Biochemist: This site mixes greasy helical surfaces with charged side chains and a loop offering backbone hydrogen bonds. How does a nanobody cover the first without leaving polar groups unsatisfied? The target is an anti-sigma factor antagonist from Micromonosporaceae.

Target sequence: MPDEIVTNLDRDAGTTTVALQGEVDVLTVDQVRVALEEALAVRPREIVVELRDLSFIDSTGLGALIFGFQRARDAGIRFRLAHPSRPVHQILMLSGLLEVVEVTL

Starting nanobody: EVQLVESGGGLVQPGRSLTLSCAASGFTVSIFNMGWYRQAPGKQRELVAAILSGETVYADSVKGRFTISRDNAKNSIYLQMNSLRPEDTALYYCAAFEVSRRAEFYWGQGTQVTVSS

In silico complex, binder last:
Amino acid sequence: MPDEIVTNLDRDAGTTTVALQGEVDVLTVDQVRVALEEALAVRPREIVVELRDLSFIDSTGLGALIFGFQRARDAGIRFRLAHPSRPVHQILMLSGLLEVVEVTL
Amino acid sequence: EVQLVESGGGLVQPGRSLTLSCAASGFTVSIFNMGWYRQAPGKQRELVAAILSGETVYADSVKGRFTISRDNAKNSIYLQMNSLRPEDTALYYCAAFEVSRRAEFYWGQGTQVTVSS
């Protein structure tokens, strides 16, 4: 199951959590987009993308996260990224996305 | 060799408009992530607008006033800046980046935008 990137889509008290693991790239990013679409369809108060076990993310993965962020914002749903690894956090910082998307360390 | 050349900056009055251009060479703009960043004196560089894998994102301070666009035929991106305010005064940079196993960022030299009476 080296291609399974989404480990969990959990609903708890108005928060929907999408947990990512392994590597997000062109081969796996569709799983992330599907999970975010499912999370948005729940219409929670908040979506949290758990990044603790995510070791790598490329441009396609960043695009998927922005897709989820913008859809959530348009629907009045709070969206945040949680616990990015040091390499992933650096990418968010250099791209300027830390100033746009809420990130919890 | 990746090169980015910004143009279109200048001195304008508040409420007026400017269009910034960024001509790219050494790569095709349609396959890179690209964006506009700005840095005011004494402040950190901040994102203004970017195109990330076909998704556009804007800083809250410019949303609704600024529009990023891409012209693949001219291998260029643009920033349309409407309703300019004094706080938009900054050195504006075009950036291209590839996020892979090694994140690489390429920067232009910048074009100055000054919004003053």

Structural biologist: We can compare each design with the parent sequence, the best up to that point. All structures and outcomes here are computed, not measured, so real binding may differ. Numbering is sequential along each chain, not by antibody convention.

Biochemist: Is changing the binder's valine 99 to asparagine favourable?

Structural biologist: No, it is predicted to be strongly unfavourable. Val99, in CDR3, rests against target Asp58, Ser59, Leu62 and Ile91, and its backbone hydrogen-bonds to Ser59. With asparagine, no reliable complex emerges. A polar amide probably suits this partly greasy spot poorly.

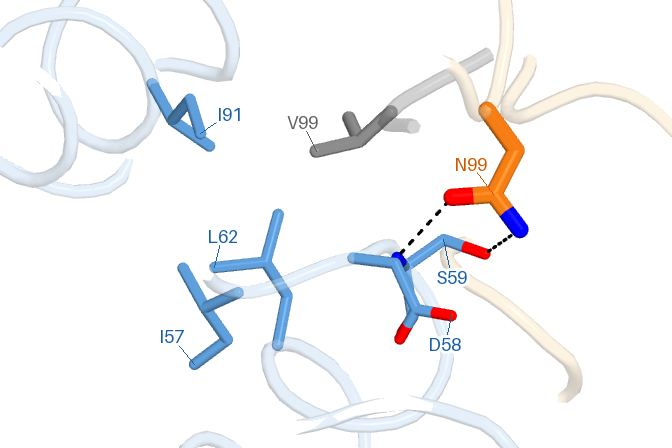
Valine 99 to asparagine, with the old side chain gray, the new one orange, and target residues including Ser59, Leu62 and Ile91 blue. The close-ups each come from a single predicted structure, whose polar contacts are dashed; the text goes by what most predictions agree on, which may be fewer bonds.

Biochemist: True or false: alanine 103 to isoleucine loosens binding.

Structural biologist: False; predicted binding is much tighter. This CDR3 alanine has no consistent contact, whereas isoleucine reaches target Leu94 and Ser95, although binder Phe105 gives up Ser95. The larger side chain plausibly buries more hydrophobic surface. This becomes the parent sequence.

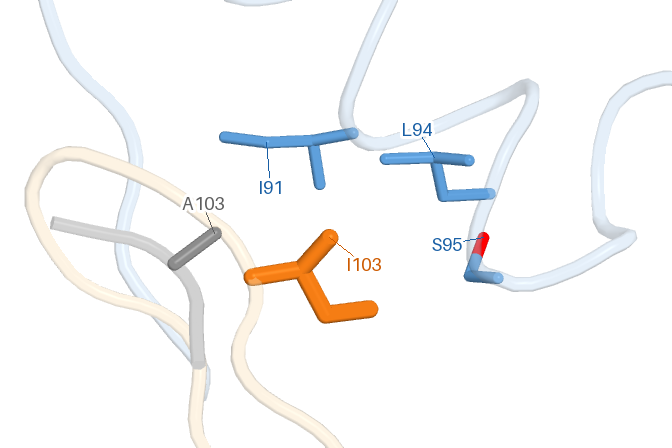
Alanine 103 to isoleucine, beside target Ile91, Leu94 and Ser95.

Biochemist: Explain what valine 57 to glutamine does.

Structural biologist: It severely impairs modelled binding. Val57, in CDR2, lies against target Ile66 and Leu97, and the variant cannot be placed with confidence. Those hydrocarbon side chains presumably offer glutamine nothing for the water it must shed.

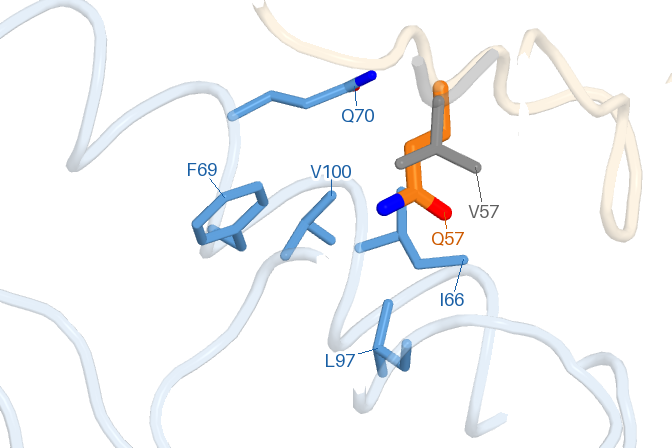
Valine 57 to glutamine, near target Ile66 and Leu97.

Biochemist: Suppose we change glutamate 55 to serine. What happens?

Structural biologist: Binding is expected to weaken greatly. Glu55, in CDR2, forms a salt bridge with target Arg33 and lies along Gly63, Ile66 and Phe67. Serine touches only Gly63, hydrogen-bonding to its backbone, which apparently cannot replace glutamate's charge and reach.

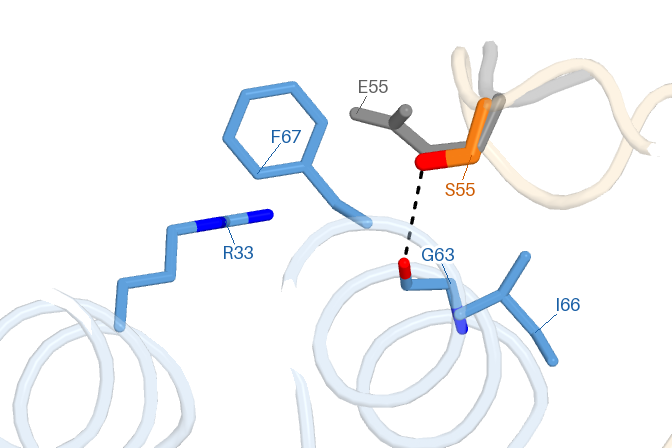
Glutamate 55 to serine, with target Arg33, Gly63, Ile66 and Phe67.

Biochemist: Is glutamate 55 to tyrosine, together with glutamate 98 to leucine, favourable?

Structural biologist: No, the prediction is far worse. Tyrosine keeps target Gly63 and Phe67 but loses Ile66 and the Arg33 salt bridge. Position 98, in CDR3, only grazes target Ser59 either way. The lost charge pair is a likely cause, though the substitutions are not separated.

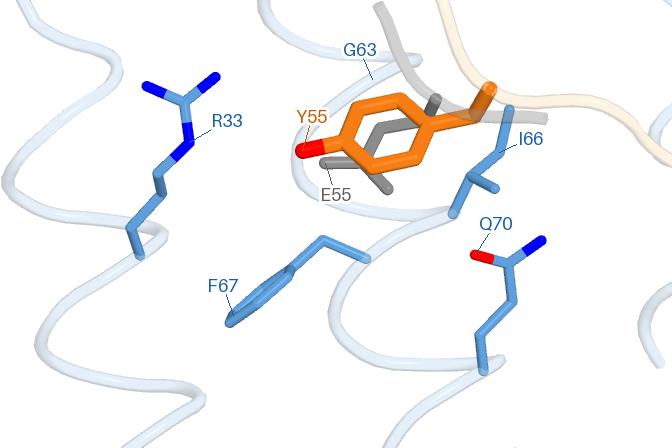
Glutamate 55 to tyrosine, near target Arg33, Gly63 and Phe67.

Biochemist: True or false: glutamate 55 to lysine weakens binding.

Structural biologist: True, and by a wide predicted margin. Lysine retains only target Phe67 and puts positive charge where glutamate pairs with target Arg33. All three replacements lose that salt bridge, suggesting that the acid matters.

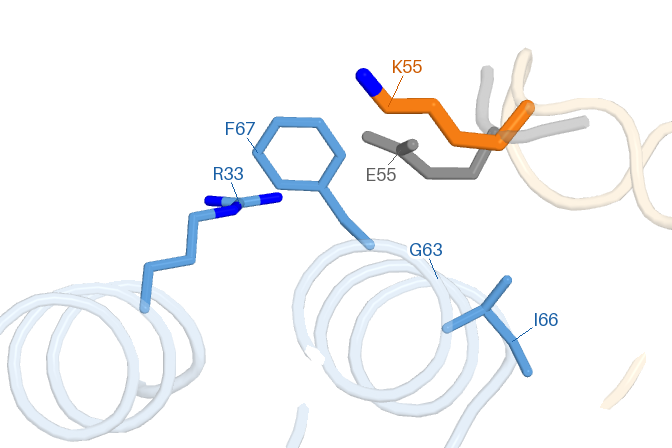
Glutamate 55 to lysine, near target Arg33 and Phe67.

Biochemist: What does threonine 56 to histidine do?

Structural biologist: It leaves computed binding about unchanged. This CDR2 residue hydrogen-bonds to target Gln70 through its backbone, which histidine does too. The parent sequence keeps threonine.

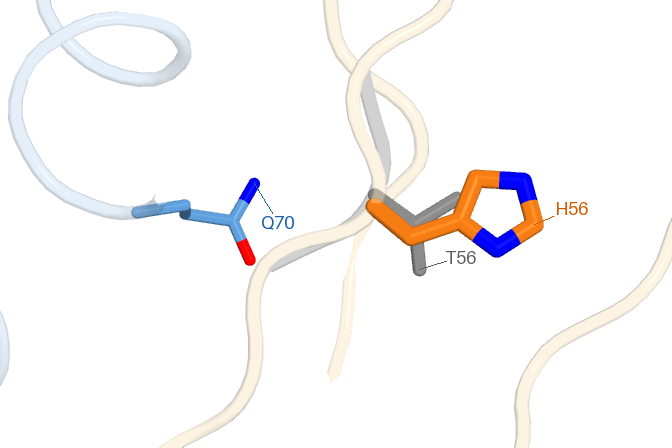
Threonine 56 to histidine, beside target Gln70.

Biochemist: Suppose we change arginine 101 to glycine.

Structural biologist: Binding is predicted to improve. Arg101, in CDR3, leans on target Phe56; glycine instead makes a backbone-to-backbone hydrogen bond with target Ile57, while binder Val99 loses target Leu62. Glycine's flexibility may let the two backbones meet. The substitution is carried forward.

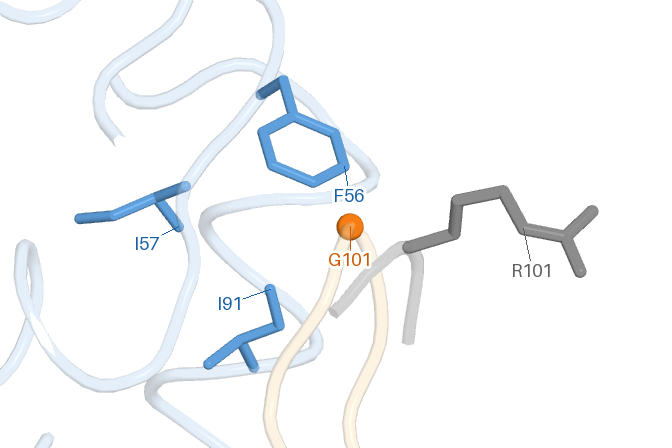
Arginine 101 to glycine, with target Phe56, Ile57 and Ile91.

Biochemist: Is asparagine 33 to threonine, with valine 99 to threonine, a favourable change?

Structural biologist: No, it is modelled as highly unfavourable, with no dependable binding arrangement. In the parent sequence, CDR1's Asn33 and the Val99 backbone both hydrogen-bond to target Ser59. Threonine may miss the first bond, and at 99 it swaps a methyl for a hydroxyl near target Ile91. Either could be responsible.

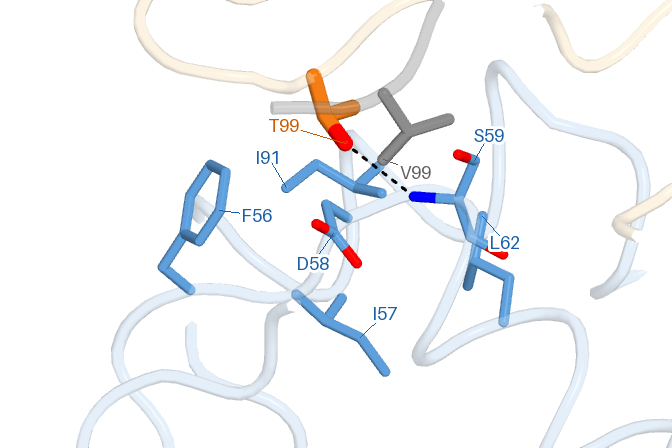
Valine 99 to threonine, near target Asp58, Ser59 and Ile91.

Biochemist: True or false: arginine 102 to glutamate makes binding less tight.

Structural biologist: False; predicted binding is roughly equal. Both residues merely brush target Ile91, so charge seems unimportant at this CDR3 position. Arginine stays.

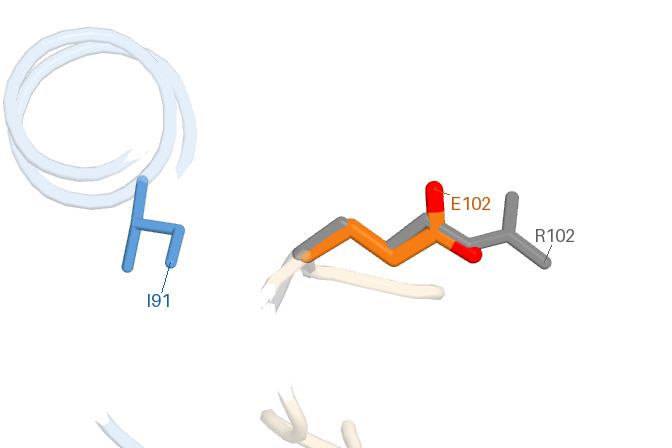
Arginine 102 to glutamate, beside target Ile91.

Biochemist: Explain the effect of valine 99 to lysine.

Structural biologist: It sharply impairs predicted binding. Valine's fit against target Asp58, Ser59 and Ile91 gives way to an uncertain placement of the whole binder. A long, charged side chain is probably hard to accommodate there.

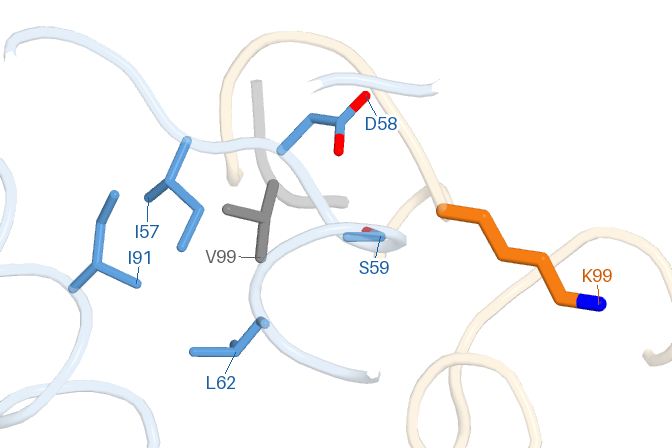
Valine 99 to lysine, laid onto the parent sequence's pose, near target Asp58, Ser59 and Ile91.

Biochemist: What would happen on changing tyrosine 58 to asparagine?

Structural biologist: Little change is expected. Either side chain at this CDR2 position scarcely reaches target Val100, so the ring appears dispensable. Binder Leu52 loses target Leu62 without evident cost. Tyrosine is retained.

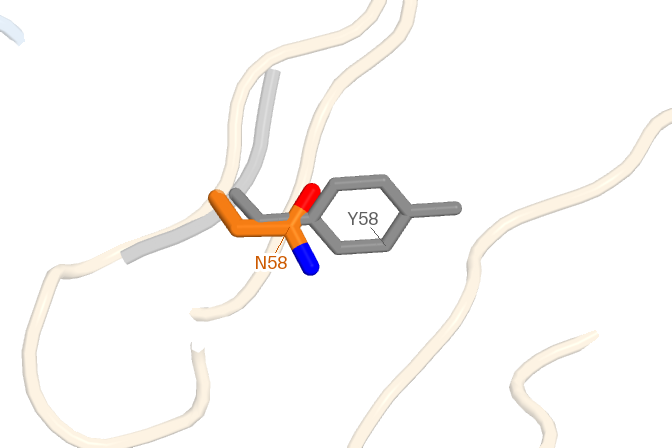
Tyrosine 58 to asparagine, with no target residue close enough to draw.

Biochemist: Is serine 53 to histidine, plus phenylalanine 105 to histidine, favourable?

Structural biologist: No, the pair is predicted to be very harmful, and no trustworthy complex results. CDR2's Ser53 skims target Ser59, Thr60 and Gly63, where a ring might be crowded. CDR3's Phe105 covers target Leu94, for which histidine is a more polar partner. The blame cannot be divided.

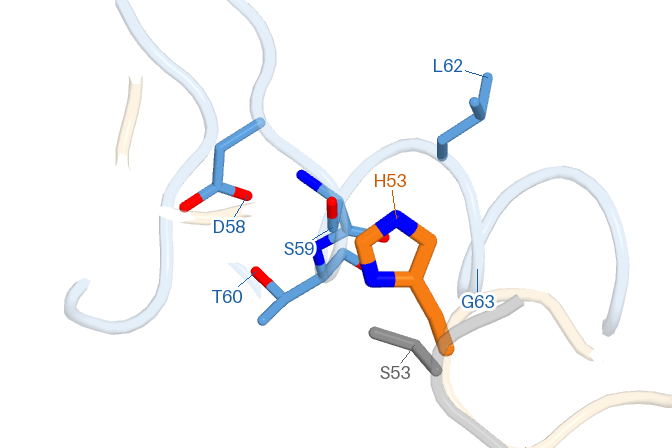
Serine 53 to histidine, laid onto the parent sequence's pose, near target Ser59, Thr60 and Gly63.

Biochemist: True or false: leucine 52 to isoleucine, with serine 100 to tyrosine, weakens binding.

Structural biologist: False; modelled binding is tighter. In CDR2, isoleucine keeps leucine's contact with target Leu62 and adds Ile66. In CDR3, tyrosine settles against target Phe56, which serine hardly reaches. Either or both may help by burying nonpolar surface, and both enter the parent sequence.

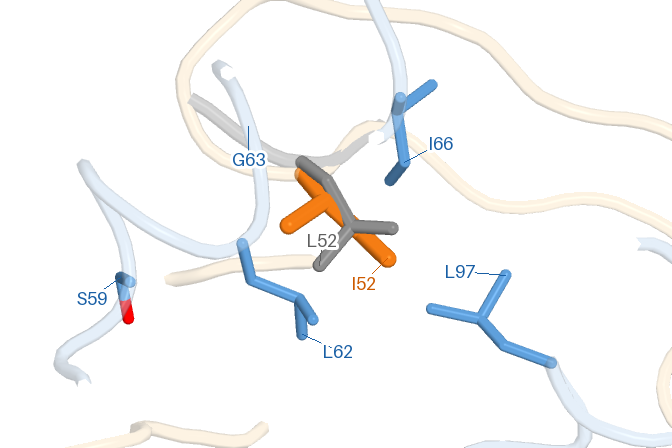
Leucine 52 to isoleucine, near target Leu62 and Ile66.

Biochemist: Explain what threonine 56 to isoleucine does.

Structural biologist: It leaves predicted binding much the same and is not kept. The backbone bond to target Gln70 again survives, apparently indifferent to the side chain.

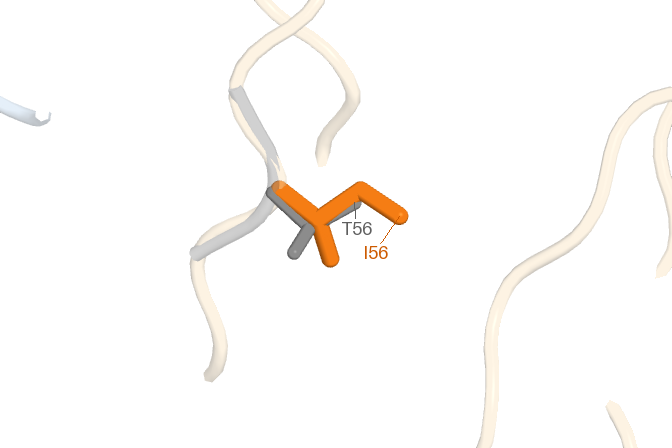
Threonine 56 to isoleucine, with no target residue near enough to show.

Biochemist: Suppose we combine alanine 59 to tryptophan with valine 99 to lysine.

Structural biologist: Binding is expected to weaken markedly. In CDR2, alanine grazes target Val100, while tryptophan meets target Glu99. Binder Lys99 keeps one backbone hydrogen bond to target Ser59 but loses the backbone-to-backbone bond and valine's packing. Binder Ser53 and Phe97 gain contacts with that serine, but Ile52, Val57 and Tyr100 each lose a hydrophobic partner. Lysine alone is already very damaging in the predictions, so it could explain this; tryptophan's share is unknown.

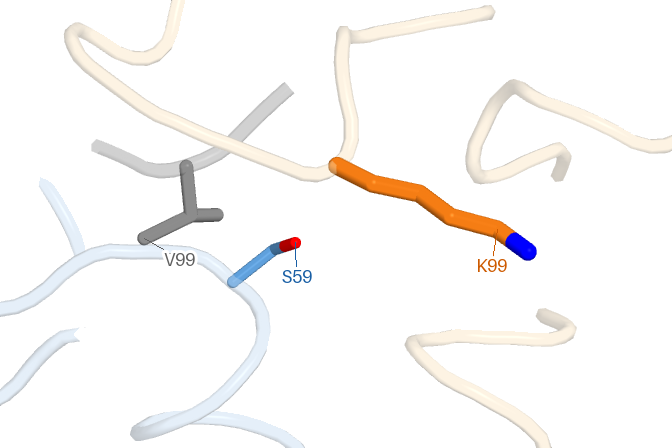
Valine 99 to lysine, with the old binder laid onto the new pose, beside target Ser59.

Biochemist: Which design ranks highest overall?

Structural biologist: The one combining alanine 103 to isoleucine, arginine 101 to glycine, leucine 52 to isoleucine and serine 100 to tyrosine. Its interface is confidently modelled, and its predicted binding is far better than the starting nanobody's.

Final sequence: EVQLVESGGGLVQPGRSLTLSCAASGFTVSIFNMGWYRQAPGKQRELVAAIISGETVYADSVKGRFTISRDNAKNSIYLQMNSLRPEDTALYYCAAFEVYGRIEFYWGQGTQVTVSS

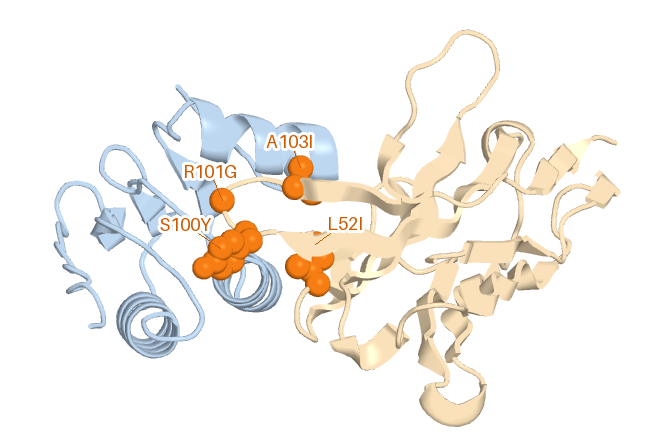
The whole final complex, with the target pale blue, the binder pale orange and side chains that differ from the start as orange spheres.

Biochemist: What does this target want from a binder?

Structural biologist: The predictions favour hydrophobic side chains against its helices: binder Val57 on target Ile66 and Leu97, and binder Ile103 on target Ile91, Leu94 and Ser95. They favour an acid at binder position 55 to pair with target Arg33. Along the target's loop, they favour compact, nonpolar Val99 and flexible Gly101, whose backbones bond to target Ser59 and Ile57 respectively.

Binder Ile52 and Tyr100 look helpful as a pair, and Asn33, Ser53 and Phe105 are prudent to keep, though that evidence comes only from double substitutions. Binder positions 56, 58 and 102 tolerate the replacements tried. The changes to avoid are polar or charged side chains at binder positions 57 and 99, and loss of the negative charge at 55.